Side chains at a minibinder interface with a putative pterin-4-alpha-carbinolamine dehydratase

Target, a putative pterin-4-alpha-carbinolamine dehydratase from Nostocales: MTAHKLNEMEIAQALKSLPGWQVQGGKLSKEYQFRDFATALGWMVKVGVYADTLGHHPEWFNVYNKVVVNLATHDLGNVISNLDVELARKMEESF

Starting minibinder, 64 residues: GRVMTKEEKLEEIRRKVEQYLEEEGISTGEKDPVAKRILNRVFDKLRKTKDDNFDYKEYYRFKF

The site has two parts. A helix running from target F37 to D52 offers a mostly nonpolar surface, with charges at K46 and D52. Beside it, target W60 to V63 form a strand that leads into a loop at Y64. The binder lays two helices against the target helix and runs its C-terminal tail along the strand.

All structures here are computed, and every effect on binding is a judgment drawn from the predicted interface, with nothing measured. Each candidate is made from, and compared with, the best design so far, called the parent. Replacements are always in the binder, and target residues are marked as such.

1. The first candidate combines V34W and R61W. In the second helix, V34 rests against target V49 and D52, while R61 in the tail grazes target W60 and F61. Predicted binding is weaker, so the parent stays. Binder W61 meets target F61, but W34 only skims target V49 and T53, and binder L39 loses target V45. A tryptophan at 34 may be too bulky to let the helix settle, though its effect is not isolated.

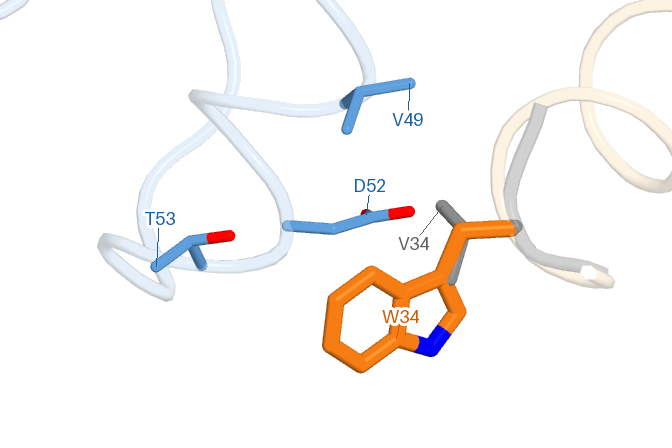
V34W beside target V49, D52 and T53, with the old side chain in gray, the new one in orange and target residues in blue. In every panel, a dashed line is a polar contact in that particular model; only those that persist from model to model count as bonds in the text.

2. I13E and K16S alter the first helix, where I13 lies against target F37 and A38, and K16 against target A38. Computed binding goes down sharply. E13 keeps only target F37, and S16 hardly reaches target A38. Putting a carboxylate on a nonpolar patch while shortening its neighbour probably sacrifices hydrophobic burial.

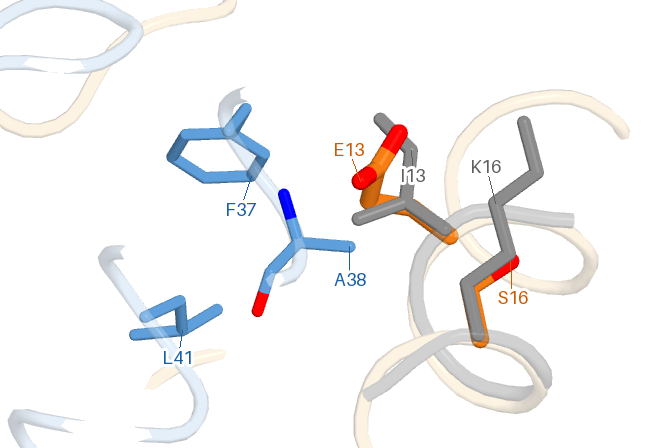
I13E and K16S with target F37, A38 and L41.

3. D55R and K57F fall in the tail. D55 has no lasting partner, and K57 just brushes target V63. Predicted affinity is essentially unchanged, and the pair is not kept. R55 makes a backbone hydrogen bond to target Y64, and F57 makes one to target N62 while also leaning on it. Such bonds need no particular side chain, and the added contacts bring no evident benefit.

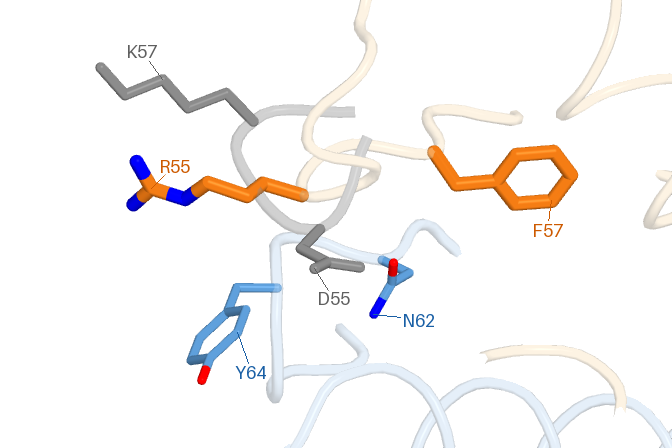
K57F and D55R with target N62 and Y64, the old binder laid onto the new pose.

4. A35L and V42E change the second helix, where A35 lightly contacts target V45 and V49, and V42 lightly contacts target L41. The modelled interface deteriorates severely. The binder can no longer be placed reliably, so there are no new contacts to interpret. Leucine may crowd a tight space, glutamate may bury a charge, or both.

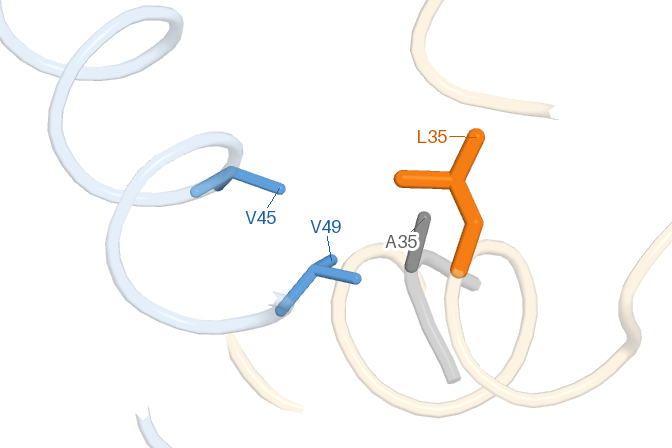
A35L with target V45 and V49.

5. E58Y comes with Y60L. E58 grazes target Y64, and Y60 shares a backbone hydrogen bond with target N62. The candidate comes out level in the prediction, and the parent stands. Both new side chains reach target F37, the backbone of Y58 bonds to that of target Y64, and L60 preserves the bond to target N62. Position 60 appears not to require a ring.

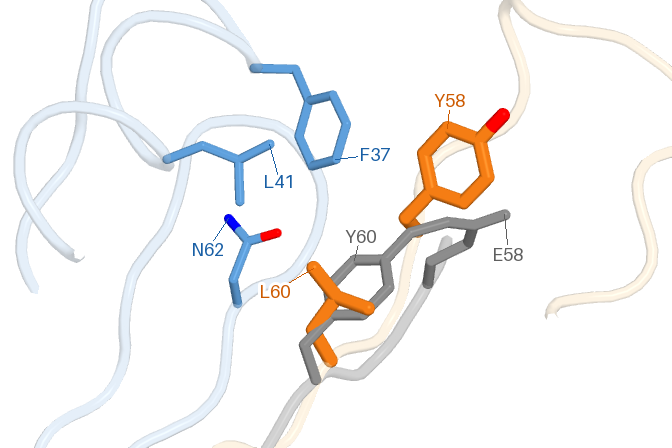
Y60L and E58Y with target F37, L41 and N62.

6. I13L is paired with D55G. I13 covers target F37 and A38, whereas D55 makes no persistent contact. The pair is expected to enhance affinity, and this candidate becomes the parent. L13 holds both earlier partners and adds target L41, while G55 sits at the fringe of target F37 and Y64. Leucine branches farther from the backbone and may fit the patch better, but a more flexible tail could also contribute.

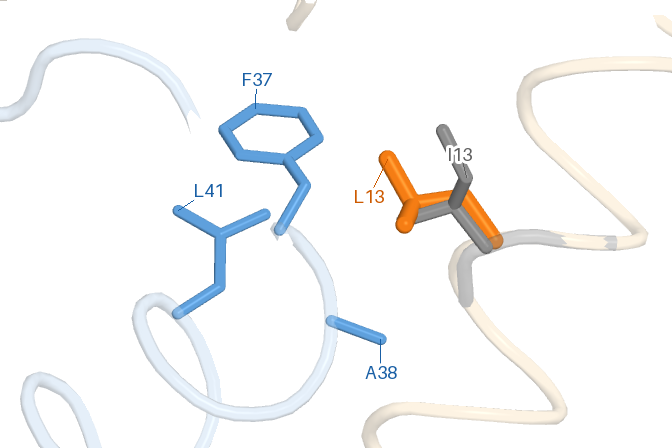
I13L with target F37, A38 and L41.

7. I26W is a single replacement in the loop between the binder's helices, where I26 leans on target K46. Computed binding goes down. W26 touches target V49 as well as K46, and binder Y20 gains a hydrogen bond to target K46. These contacts do not explain the loss, although the large ring may be awkward for the loop to accommodate.

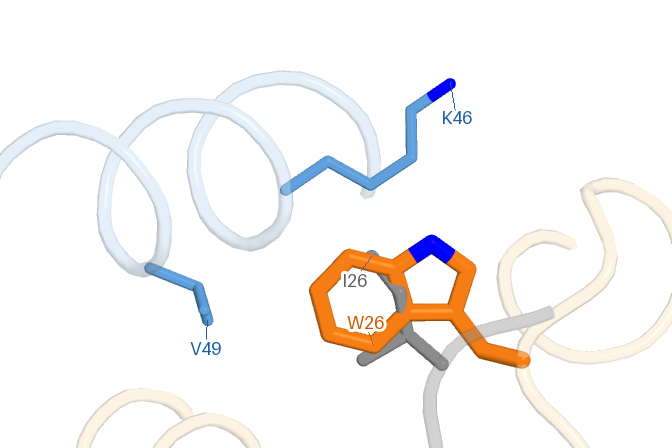
I26W with target K46 and V49.

8. V17L in the first helix accompanies F62W in the tail. V17 contacts target A38 and L41, while F62 lies on target L41 and M44 and has a backbone hydrogen bond to target W60. Predicted binding holds steady, and the parent is retained. W62 adds packing and a hydrogen bond with target N62. L17 keeps valine's partners, but binder L13, Y20 and L21 lose target L41, T39 and G42, respectively. A gain in the tail may be offset by a less well seated helix.

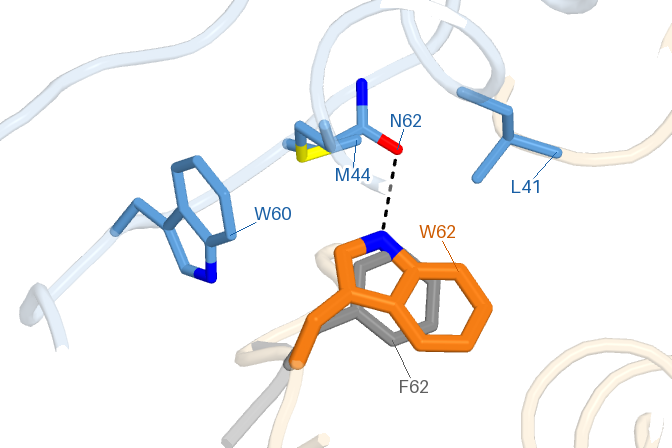
F62W with target L41, M44, W60 and N62.

9. The next pair is E58R and Y60F. In this parent, E58 skims target N62 and V63, and Y60 touches target F37 while bonding to the backbone of target N62. Computed binding is about the same, so neither is adopted. R58 only grazes target V63, and F60 has no stable contact. This suggests that the contacts of position 60 contribute little.

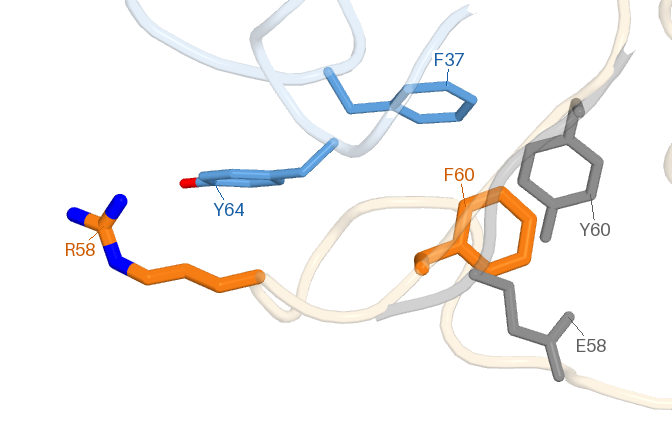
Y60F and E58R with target F37 and Y64, the old binder superposed on the new pose.

10. Y59V changes a tail residue that lies across target F61 and V63. The modelled interface improves, and V59 is carried forward. Valine keeps both partners, although binder F62 loses its backbone hydrogen bond to target W60. The contacts alone do not account for the gain. One possibility is that a compact, beta-branched residue favors the extended shape needed alongside a strand.

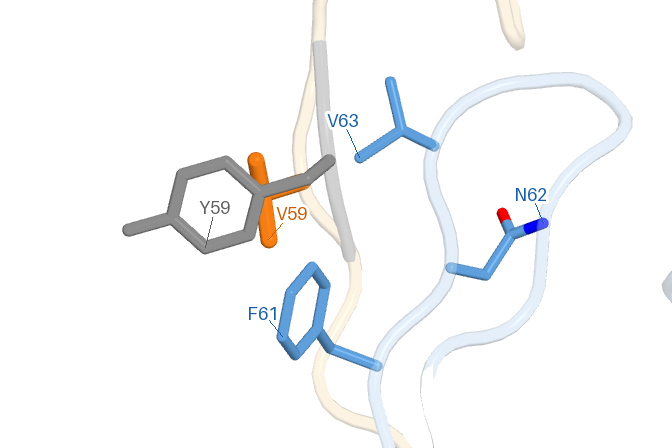
Y59V with target F61, N62 and V63.

11. V59A is combined with F64W. V59 spans target F61 and V63, and the terminal F64 nestles among target M44, G48 and W60. The candidate comes out behind in the prediction. A59 retains only target F61, W64 trades target M44 for H57, and binder F62 loses target L41. Alanine may be too short, or tryptophan too large to sit where phenylalanine does.

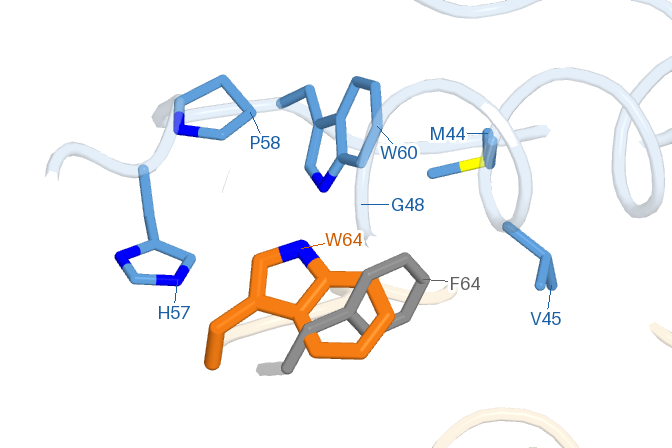
F64W with target M44, G48, H57, W60 and their neighbours.

12. V59I and F64L vary the same positions, again starting from valine on target F61 and V63 and phenylalanine on target M44, G48 and W60. They are expected to reduce affinity. I59 holds only target V63, and L64 misses target G48, though binder F62 regains its bond to target W60. Together with the previous candidate, this suggests a close shape requirement at one or both positions, which hydrophobicity alone does not satisfy.

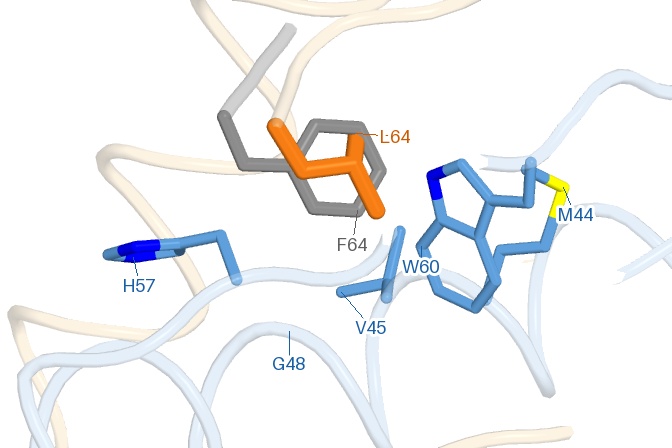
F64L with target M44, G48, W60 and nearby residues.

13. L13H and R37A affect one helix each. L13 covers target F37, A38 and L41, and binder R37 forms a salt bridge with target D52. Predicted binding is much weaker. H13 reaches only target F37, A37 has no steady partner, and binder L39 comes off target V45. As with glutamate, a polar residue at 13 seems ill suited to this patch, but the missing salt bridge may share the blame.

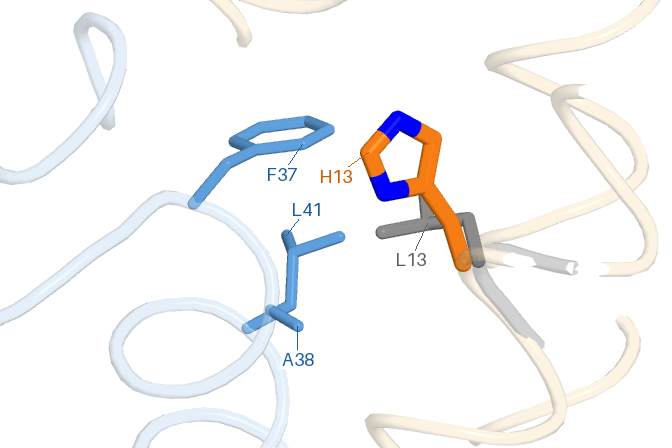
L13H with target F37, A38 and L41.

14. L21V comes with G55Y. L21 in the first helix fits against target G42, V45 and K46, and G55 now has a backbone hydrogen bond with target Y64. Computed binding falls steeply. V21 does not reach target K46, Y55 makes no lasting contact, and the tail loses contacts with target F61 and N62. Valine may underfill its site, while tyrosine may disfavor a backbone shape that glycine permits.

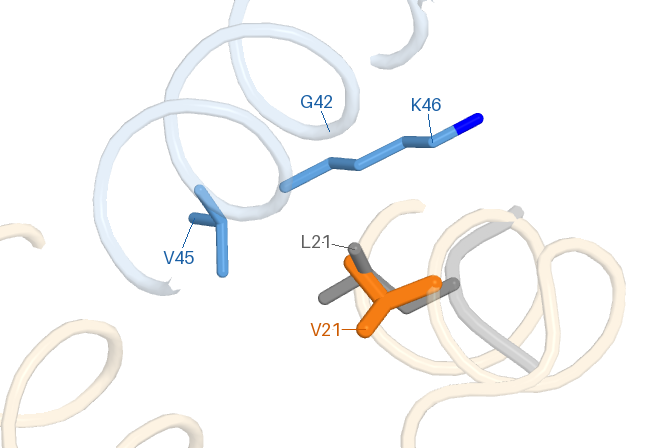
L21V with target G42, V45 and K46.

15. V59H and F62D both lie in the tail, where V59 contacts target F61 and V63, and F62 contacts target L41 and M44. This candidate finishes far behind in the prediction. H59 merely brushes target N62, D62 finds no stable partner, and the salt bridge from binder R37 to target D52 disappears. The likely cause is the exchange of two nonpolar anchors for groups that prefer water.

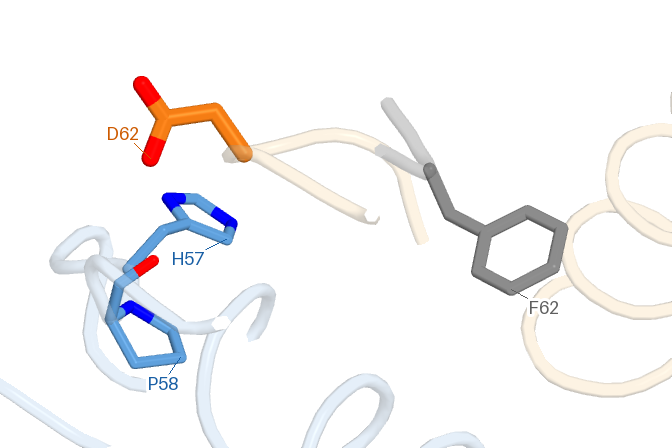
F62D with target H57 and P58, the old binder laid onto the new pose.

16. Y20N and E24S shorten two side chains of the first helix. Y20 spreads over target T39, G42 and W43, and E24 forms a salt bridge with target K46. The modelled interface deteriorates. N20 hydrogen bonds to the backbone of target A38, and S24 still touches target K46 but cannot pair with its charge. The new bond apparently does not repay the combined loss of ring packing and salt bridge.

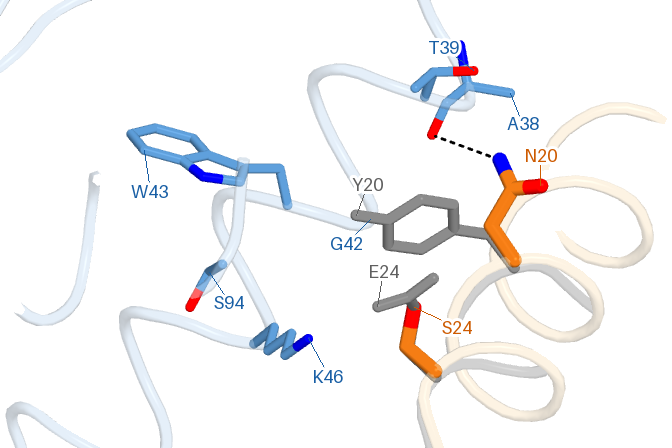
Y20N and E24S with target A38, T39, G42, W43 and K46.

17. G55E is paired with F62W. G55 bonds to the backbone of target Y64, and F62 rests on target L41 and M44. Predicted binding is stronger, and both replacements enter the parent. E55 gives up that bond and lies against target F37. W62 keeps the nonpolar contacts and adds hydrogen bonds to target N62 and, through the backbone, target W60. Binder L46 and Y56 also gain target F37 and Y64, respectively. Tryptophan's broad ring and NH group plausibly suit this partly polar spot, but F62W gives no net gain alongside V17L, so it cannot take sole credit.

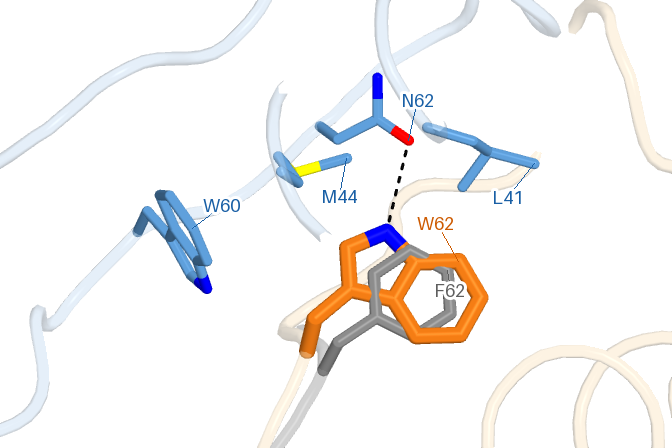
F62W with target L41, M44, W60 and N62.

18. L21F is combined with K57Q. L21 contacts target G42, V45 and K46, while K57 only skims target V63. The pair is expected to reduce affinity greatly. F21 loses target K46, and Q57 has no regular partner. Binder V17, E24 and L39 also lose their packing against target L41, K46 and V45, respectively. Losses across both helices suggest that the ring wedges them away from the target.

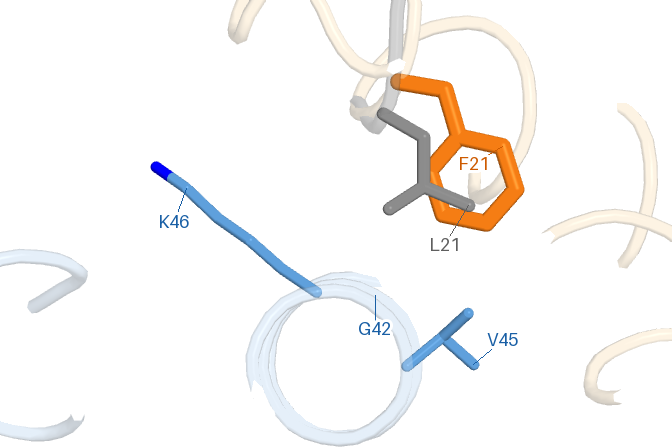
L21F with target G42, V45 and K46.

19. Y56I replaces a tail tyrosine that sits against target Y64. Computed binding goes down, and the parent stays. I56 makes no sustained contact, and neighbouring E55 loses target F37. The contact between the two aromatic residues probably helps hold this stretch of tail in place.

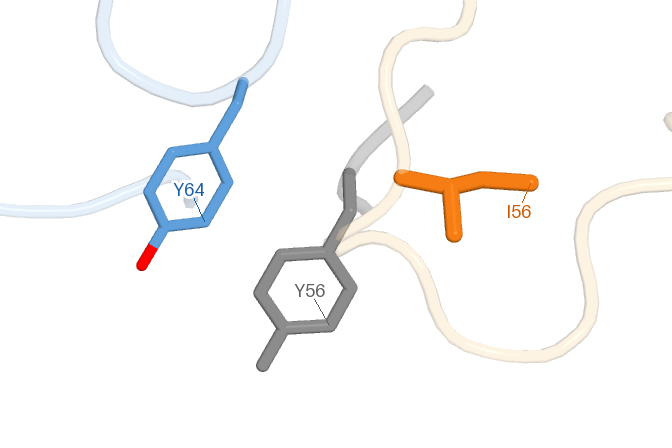
Y56I with target Y64.

The best design overall is candidate 17, which differs from the start by I13L, D55E, Y59V and F62W. Its predicted binding is far stronger than that of the start, and its interface is modelled with confidence.

Final sequence: GRVMTKEEKLEELRRKVEQYLEEEGISTGEKDPVAKRILNRVFDKLRKTKDDNFEYKEVYRWKF

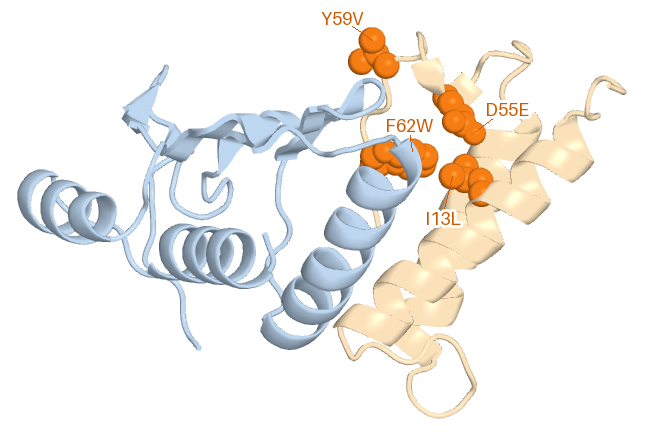
The whole final complex, with the target in pale blue, the binder in pale orange and the side chains that differ from the start as orange spheres.

Along the target helix, the predictions favor nonpolar side chains of closely matched size. Leucine suits binder position 13, over target F37, A38 and L41, and position 21, over target G42, V45 and K46. Binder Y20 supplies a broad ring, and V34, A35 and V42 keep the face of the second helix compact. Binder E24 and R37 offer charges complementary to target K46 and D52. These preferences are inferred from paired replacements, so each is tentative.

Along the target strand and the adjoining loop, single replacements support valine at binder position 59 and tyrosine at 56. Paired ones point to an aromatic residue at 62, tryptophan in the best design, and to phenylalanine at 64. Positions 58 and 60 appear tolerant.

The predictions argue against polar or charged residues at binder positions 13, 42, 59 and 62, against large rings at 21, 26 and 34, and against shrinking 20, 21 or 64. Extra contacts do not by themselves signal stronger predicted binding, and the favored design keeps both helices and the tail seated together.